# Building a minibinder around a methionine of a CheY-like receiver domain

Let's begin with a methionine. It sits in a helix near the N-terminus of our target, the CheY-like receiver domain of a two-component response regulator from Campylobacterales, and a 70-residue minibinder was designed to lie across it. All the structures and binding effects I'll describe were computed, and none was measured.

Here is the target: MNASMKEIIVYCNSIELLYVEDNEEARQFTMELLSRFFKNIAVCENGLEALEIFKVKDISLIMSDINMPKMDGIEMSKKIRDINQDVPIILLSAHNESSFKDSANHAGVTDYLEKPLNLSRLIELLNSFANQQDMEK

And here is the starting binder: METIFERLREALKELREEGEDEREEGQARFAEENAEELRDLSAIEFAQFLNGDFSEEMKEFAVDIFMKAQ

The two are predicted to dock like this:
Amino acid sequence: MNASMKEIIVYCNSIELLYVEDNEEARQFTMELLSRFFKNIAVCENGLEALEIFKVKDISLIMSDINMPKMDGIEMSKKIRDINQDVPIILLSAHNESSFKDSANHAGVTDYLEKPLNLSRLIELLNSFANQQDMEK
Amino acid sequence: METIFERLREALKELREEGEDEREEGQARFAEENAEELRDLSAIEFAQFLNGDFSEEMKEFAVDIFMKAQ
Repeated sequence: MNASMKEIIVYCNSIELLYVEDNEEARQFTMELLSRFFKNIAVCENGLEALEIFKVKDISLIMSDINMPKMDGIEMSKKIRDINQDVPIILLSAHNESSFKDSANHAGVTDYLEKPLNLSRLIELLNSFANQQDMEK
Repeated sequence: METIFERLREALKELREEGEDEREEGQARFAEENAEELRDLSAIEFAQFLNGDFSEEMKEFAVDIFMKAQ
């Protein structure tokens, strides 16, 4: 199933993204990219803050760094799964880093993207979500 | 007649050589002239196009053109 770019933008505009990143410079770079697609983005600096936001906002997609102070992305994912089994959780990993994937899969993580965020891979990921919505209807 | 991707590729080559103000104007003109085709682009085909022989900067130019057409 192949969505049009218009359909992807409609999807992105209809949801609120939770983006979690503790590094200010990385956060700025990634936000510039995500803001091209998403109209509504809640931005957090660690997993504890992300959990609080998730409890009070209707979050439809989570994108988070793995290594963060206070609560890392894997621990955050486990706690979100205690609340919601379905919301997509995407972890952002460093290049060539794969040692976390077994733990992340047990934590209920949905998929992974490499940093720095790649526009092509992002569009492919979003196409898969848009197609899933069509199939459920 | 050229495909939208062939036209976009040629436009990106030209925009790479421009200063920022001229580049933004060129992006807007391309978006306006091709708006319907850009809105109907296949997401997977656009992602494949972006995976071609482009720098990350040129990929950003392409996405900016698409966004200006919306």

That methionine is Met5. In the starting model, the binder's Leu41, Phe46 and Phe66 gathered around it. The binder's third helix ran along the target's Ser120, Ile123, Glu124 and Asn127, while its fourth met Ile9, Arg36, Phe37 and Leu119. A script chose the mutations, always in the binder, and each mutant was compared with its parent, the best design up to that point.

## 1. L38M

L38M was expected neither to help nor to hurt. Leu38, in the binder's second helix, only grazed the target's Met5, and its replacement made no lasting contact. The binder's Val63 also slipped off the target's Phe37, at no apparent cost. The parent stayed.

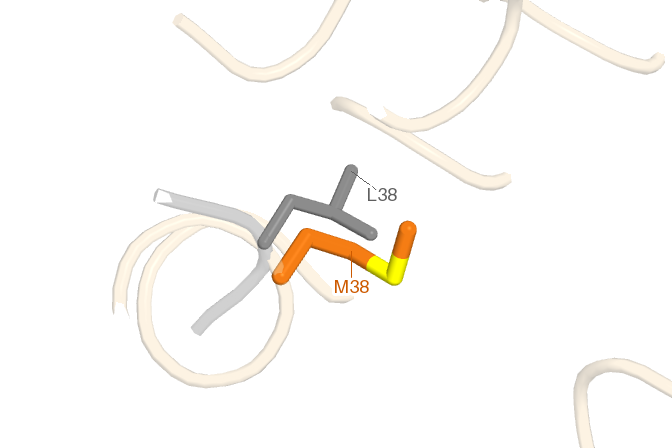
L38M, with no target residue near enough to draw; in these close-ups the old side chain is gray, the new one orange and target residues blue. Dashes in these pictures mark polar contacts in a single prediction; the text follows the consensus of the predictions, so the two can differ.

## 2. A43I

With A43I, the binder was far less likely to bind, by the model. Ala43, at the start of the third helix, had made a backbone hydrogen bond with the target's Ala3 and nestled against Ile8 and Asn127. The mutant could not be placed reliably. Where two backbones come that close, a branched side chain probably has no room.

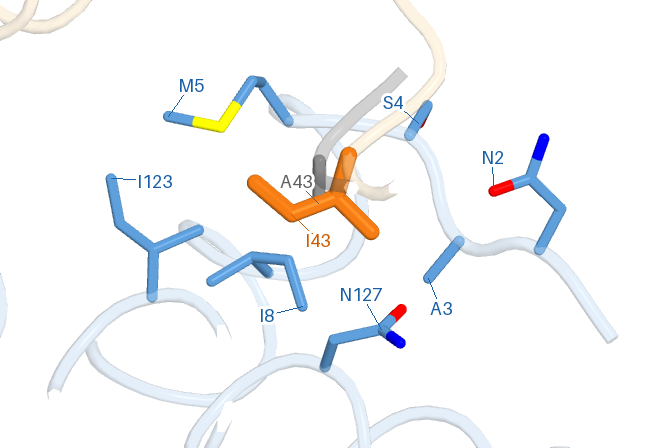
A43I among the target's Ala3, Met5, Ile8, Ile123 and Asn127.

## 3. L41I

L41I came out level with the parent by the score and was not kept. In the loop before the third helix, isoleucine did what leucine had done: its backbone hydrogen-bonded to that of the target's Met5, and its side chain leaned on the methionine. Either hydrophobic shape seemed to serve.

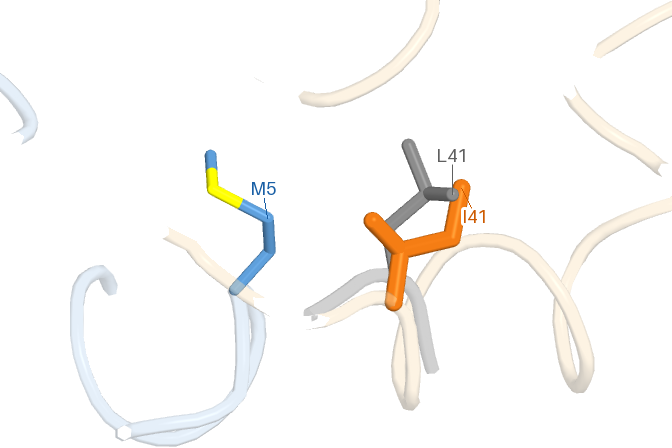
L41I beside the target's Met5.

## 4. R39W/L41N/Q70W

The triple mutant R39W/L41N/Q70W was far inferior by the score. In the parent, the binder's Arg39 and Leu41 had paired backbones with the target's Lys6 and Met5, and the terminal Gln70 had brushed Lys6. No dependable complex emerged for the mutant. Polar asparagine would cover Met5 poorly, and the tryptophans might crowd Lys6, but we cannot separate those explanations.

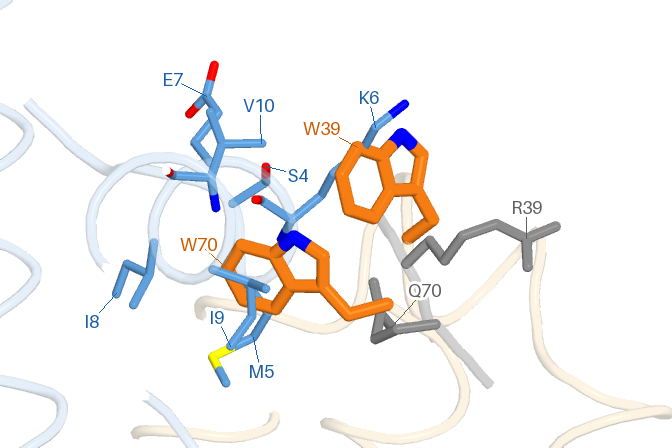
Q70W and R39W, with the mutant laid onto the parent's pose, near the target's Ser4, Met5, Lys6 and Ile9.

## 5. D40Q/L41M/D64F

D40Q/L41M/D64F was expected to hurt badly, and its position on the target was left uncertain. The binder's Asp40 had only skimmed the target's Ser4, and methionine kept position 41 hydrophobic. Asp64, in the fourth helix, had formed a salt bridge with the target's Arg36, which phenylalanine cannot do. That loss is a plausible cause, though it was not tested alone.

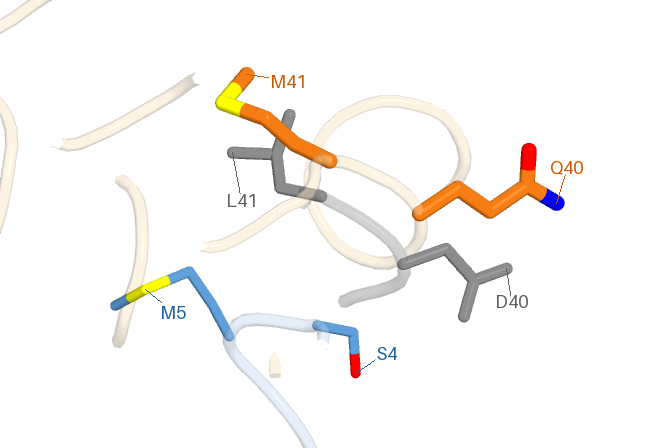
L41M and D40Q next to the target's Ser4 and Met5.

## 6. A43L/I44V/K59R

By the model, A43L/I44V/K59R made binding much less likely, and no convincing arrangement of the chains was found. The binder's Ile44 had rested against the target's Asn2 and Asn127, while Lys59 just reached Asn118 and Leu119. Both those swaps were conservative. Remembering A43I, I would suspect the extra bulk at position 43, beside the target's Ile8.

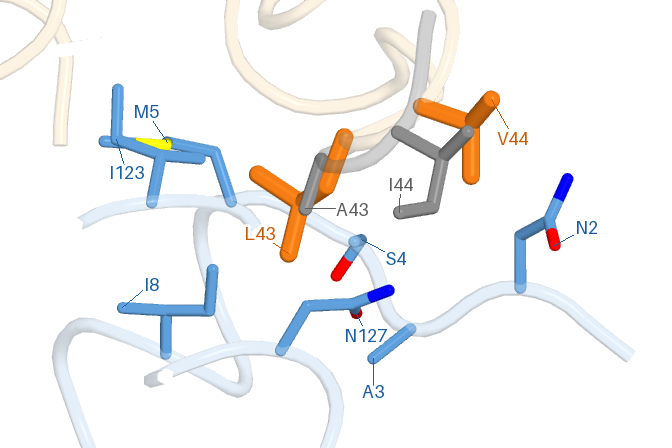
A43L and I44V with the target's Asn2, Ala3, Ile8 and Asn127.

## 7. A47R

A47R, one turn along the third helix, was expected to do serious harm. Ala47 had lain against the target's Ser120, Ile123 and Glu124, with its backbone hydrogen-bonded to Ser120. You might imagine arginine pairing with Glu124, but the model could not settle on a complex. The helices apparently met too closely here for a long side chain.

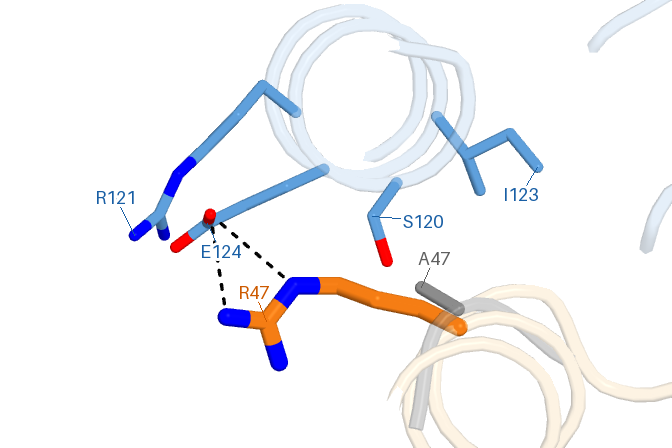
A47R facing the target's Ser120, Arg121, Ile123 and Glu124.

## 8. I44L

I44L left the binder about as likely to bind, by the model. Leucine retained isoleucine's contacts with the target's Asn2 and Asn127 and reached Glu124 as well. These polar neighbours presumably offered little reward for extra hydrocarbon contact, and the parent remained in place.

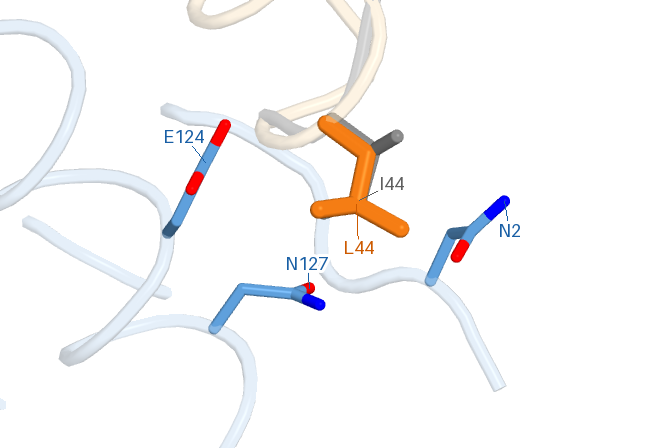
I44L near the target's Asn2, Glu124 and Asn127.

## 9. I44L/L50Y

I44L/L50Y was greatly inferior by the score, with no trustworthy placement on the target. Since I44L alone had been neutral, this points to the tyrosine. Leu50, in the third helix, had made only light contact with the target's Leu119, Ser120 and Ile123. A rigid ring with a hydroxyl may have been too large for that gap, or may have disturbed the binder's own packing.

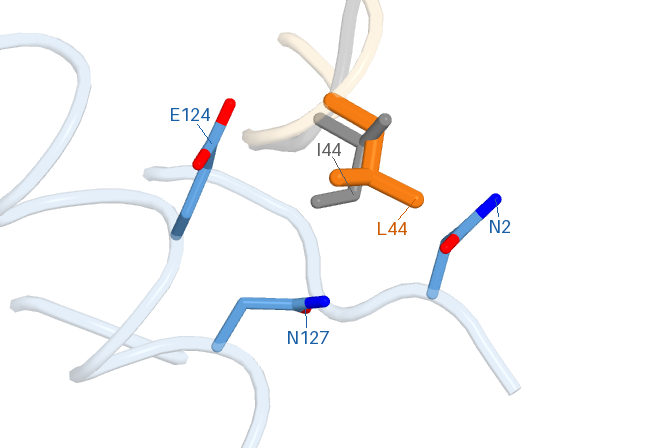
The I44L mutation of this pair, with the target's Asn2, Glu124 and Asn127.

## 10. A43G/I44A

A43G/I44A was expected to hurt. Both side chains shrank where the parent had met the target's Asn2, Ile8 and Asn127, and the mutant's docking was uncertain. Glycine gives up alanine's methyl group and tends to loosen a helix, so position 43 may need a small side chain without tolerating the absence of one. The change at 44 could also have contributed.

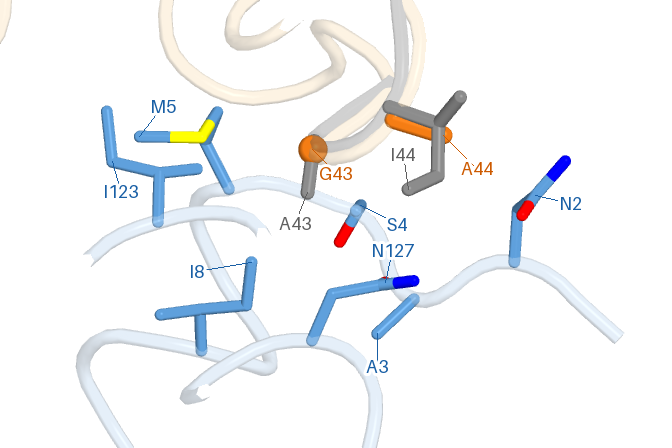
A43G and I44A opposite the target's Asn2, Ala3, Ile8 and Asn127.

## 11. A47I

The model made A47I less likely to bind than the parent. Alanine's close fit against the target's Ser120, Ile123 and Glu124 gave way to an unresolved complex. The setback was smaller than with arginine, but a charged and a hydrophobic replacement had now both lost ground, suggesting that size was the problem.

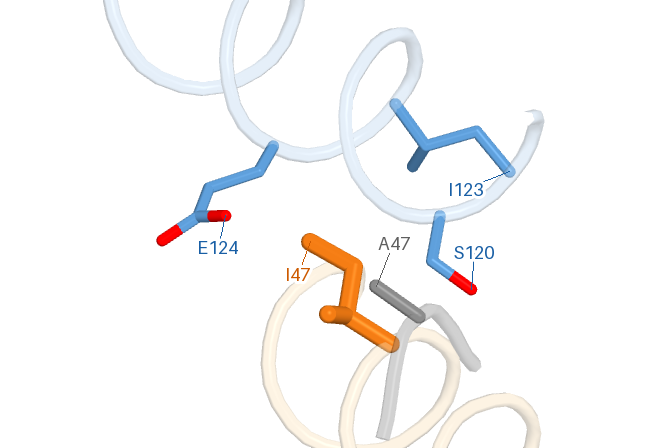
A47I against the target's Ser120, Ile123 and Glu124.

## 12. I44R/E60R

For I44R/E60R, the score showed no real difference, so neither mutation was kept. The binder's Arg44 hydrogen-bonded to the target's Asn2 but let go of Asn127. In the fourth helix, Glu60 had been at the fringe of the target's Arg36 and Leu119; Arg60 lay against Arg36, bringing like charges together. A gain and a penalty may have cancelled, or both may have been minor.

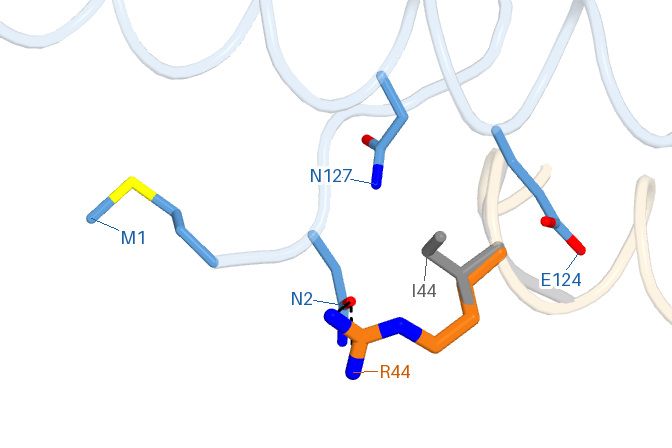
I44R with the target's Met1, Asn2, Glu124 and Asn127.

## 13. I44Y/F46Y

I44Y/F46Y was inferior by the score, and the binder had no well-defined seat on the target. Its Phe46 had bridged the target's Met5 and Ile123, a greasy spot where a hydroxyl could be buried without a partner. Position 44 had accepted leucine and arginine, so I lean toward F46Y as the cause, although neither tyrosine was tested separately.

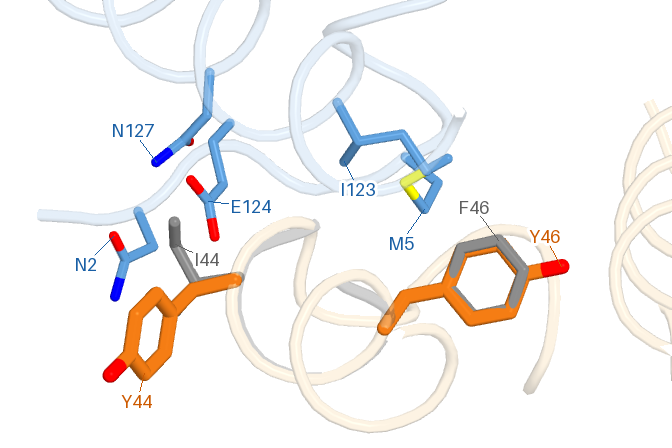
F46Y and I44Y near the target's Asn2, Met5, Ile123 and Asn127.

## 14. E56Q/V63L

E56Q/V63L, both in the fourth helix, was expected to help, and this mutant became the parent. Val63 had touched the target's Phe37 and Leu119; the longer leucine held those and reached Arg36 too. Elsewhere, the binder's Leu50 settled against Leu119, and Ala43 against Met5. Position 56 went from no regular contact to a faint one with the target's Leu117. Fuller packing by Leu63 seems the likelier explanation, but the mutations came together.

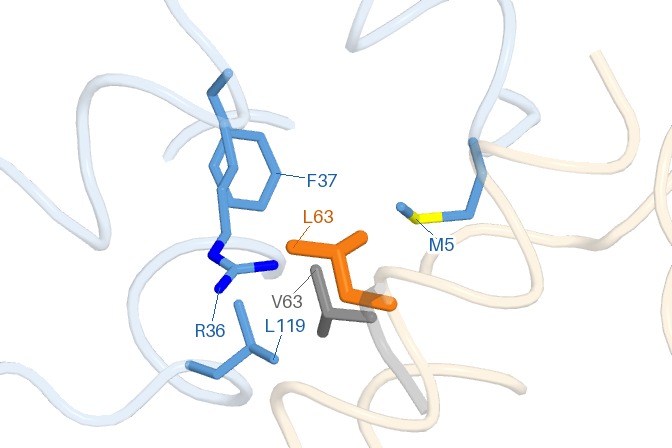
V63L among the target's Met5, Arg36, Phe37 and Leu119.

## 15. D21E

D21E had no expected effect and was left behind. Neither acid at this spot in the second helix engaged the target, so an unchanged charge away from the interface gave us just what you would guess.

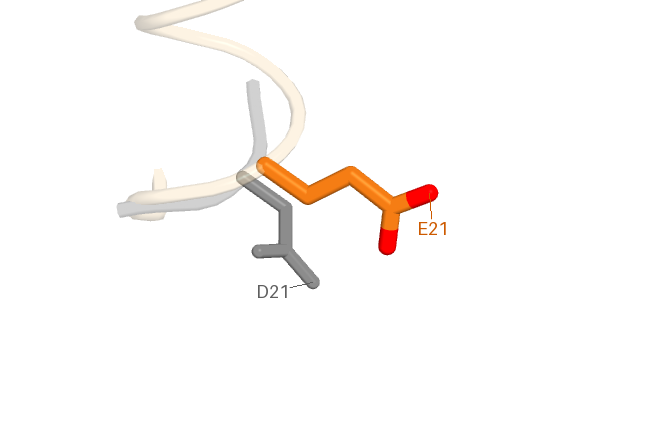
D21E, with no target residue close enough to be drawn.

## 16. N51K

N51K was superior by the score and was carried forward. Asn51, in the third helix, had hydrogen-bonded to the target's Ser120 in the starting design, but in this parent it only brushed Ser120 and Arg121. Lysine formed a salt bridge with Glu124. Position 51 apparently had the room for a long, positive side chain that position 47 lacked.

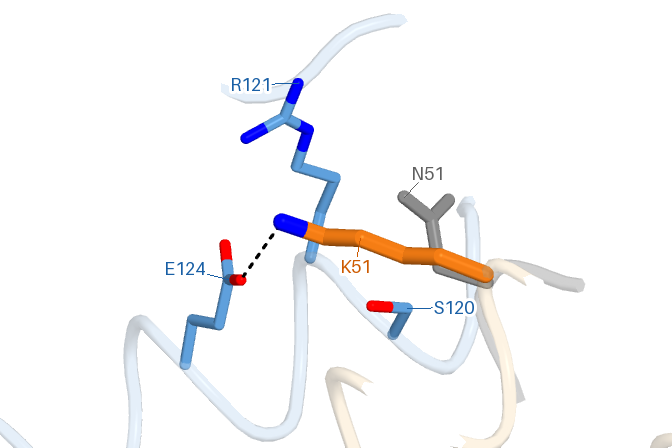
N51K with the target's Ser120, Arg121 and Glu124.

## 17. M67D/Q70D

With M67D/Q70D, binding became far less likely, by the model. Met67, in the fourth helix, had covered the target's Ile9. Asp67 abandoned it for a salt bridge with Arg36, while Asp70, like the glutamine before it, just skimmed Lys6. The binder's Leu41 also came away from Met5, and Ala43 from Asn127. The new charge pair seemingly could not repay the lost packing, and the parent stood.

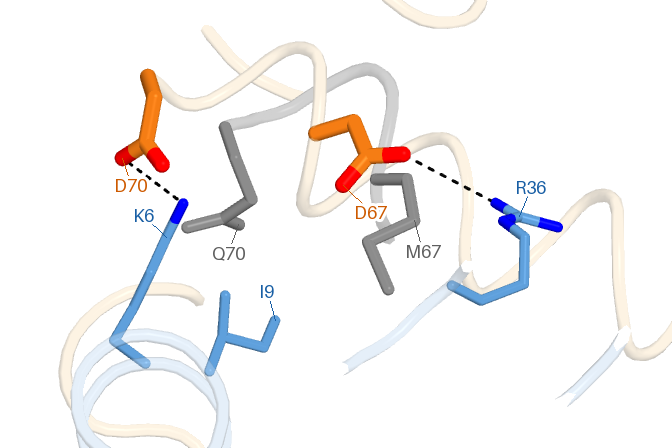
M67D and Q70D near the target's Lys6, Ile9 and Arg36.

## 18. E18L/I44S/F66V

E18L/I44S/F66V was more likely to bind, by the model, and all three mutations were kept. Where Ile44 had rested against the target's Asn2 and Asn127, serine hydrogen-bonded to Asn2 through both backbone and side chain. Val66, in the fourth helix, stayed on Met5 but lost phenylalanine's contact with Ile9. Loop position 18 stayed clear of the target.

Elsewhere, the binder's Arg39 regained its original backbone bond with the target's Lys6, Gln70 bonded to that same backbone, and Ala43 drew away from Met5. Better polar pairing along the target's N-terminus may explain the gain, but no single mutation can claim it.

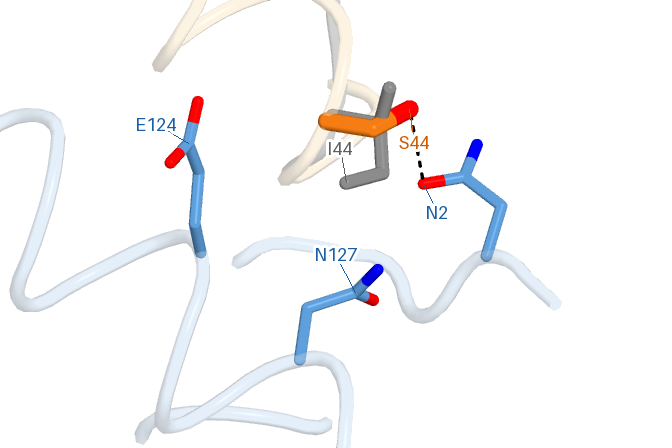
I44S beside the target's Asn2, Glu124 and Asn127.

## What this target wants

The best design overall carried E18L/I44S/N51K/E56Q/V63L/F66V. It was far superior to the start by the score, and its interface was predicted with confidence.

Here is its sequence: METIFERLREALKELRELGEDEREEGQARFAEENAEELRDLSASEFAQFLKGDFSQEMKEFALDIVMKAQ

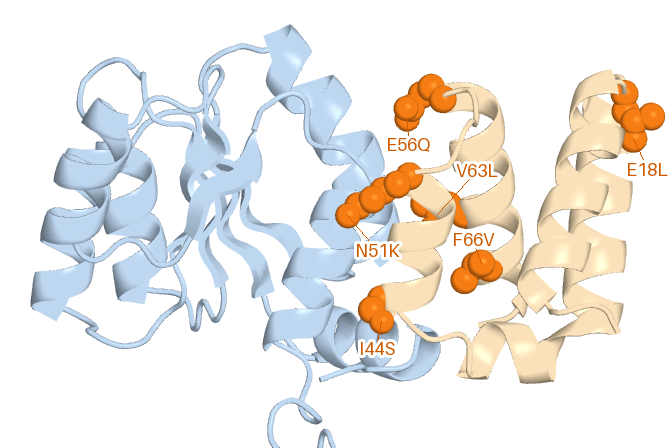
The whole final complex, with the target pale blue, the binder pale orange and the side chains that differ from the start as orange spheres.

So what did the predictions favor? They favored a binder whose backbone at 39, 41 and 43 paired with the target's Lys6, Met5 and Ala3, and which surrounded Met5 with hydrophobic side chains: leucine or isoleucine at 41, phenylalanine at 46 and, in the best design, valine at 66. The binder's Leu50, Leu63 and Met67 extended that cover over the target's Leu119, Phe37 and Ile9.

At the closest approaches, binder positions 43 and 47, they favored alanine. Position 44 was more forgiving, and a serine there could hydrogen-bond to the target's Asn2. Charges suited the edges, with the binder's Lys51 facing Glu124 and its Asp64 facing Arg36.

The predictions argued against bulk at 43 or 47 and tyrosine at 50. Less certainly, because other mutations came along, they also argued against glycine at 43, polar groups at 41 or 46, removing the acid at 64, and trading the hydrophobic contact at 67 for a salt bridge.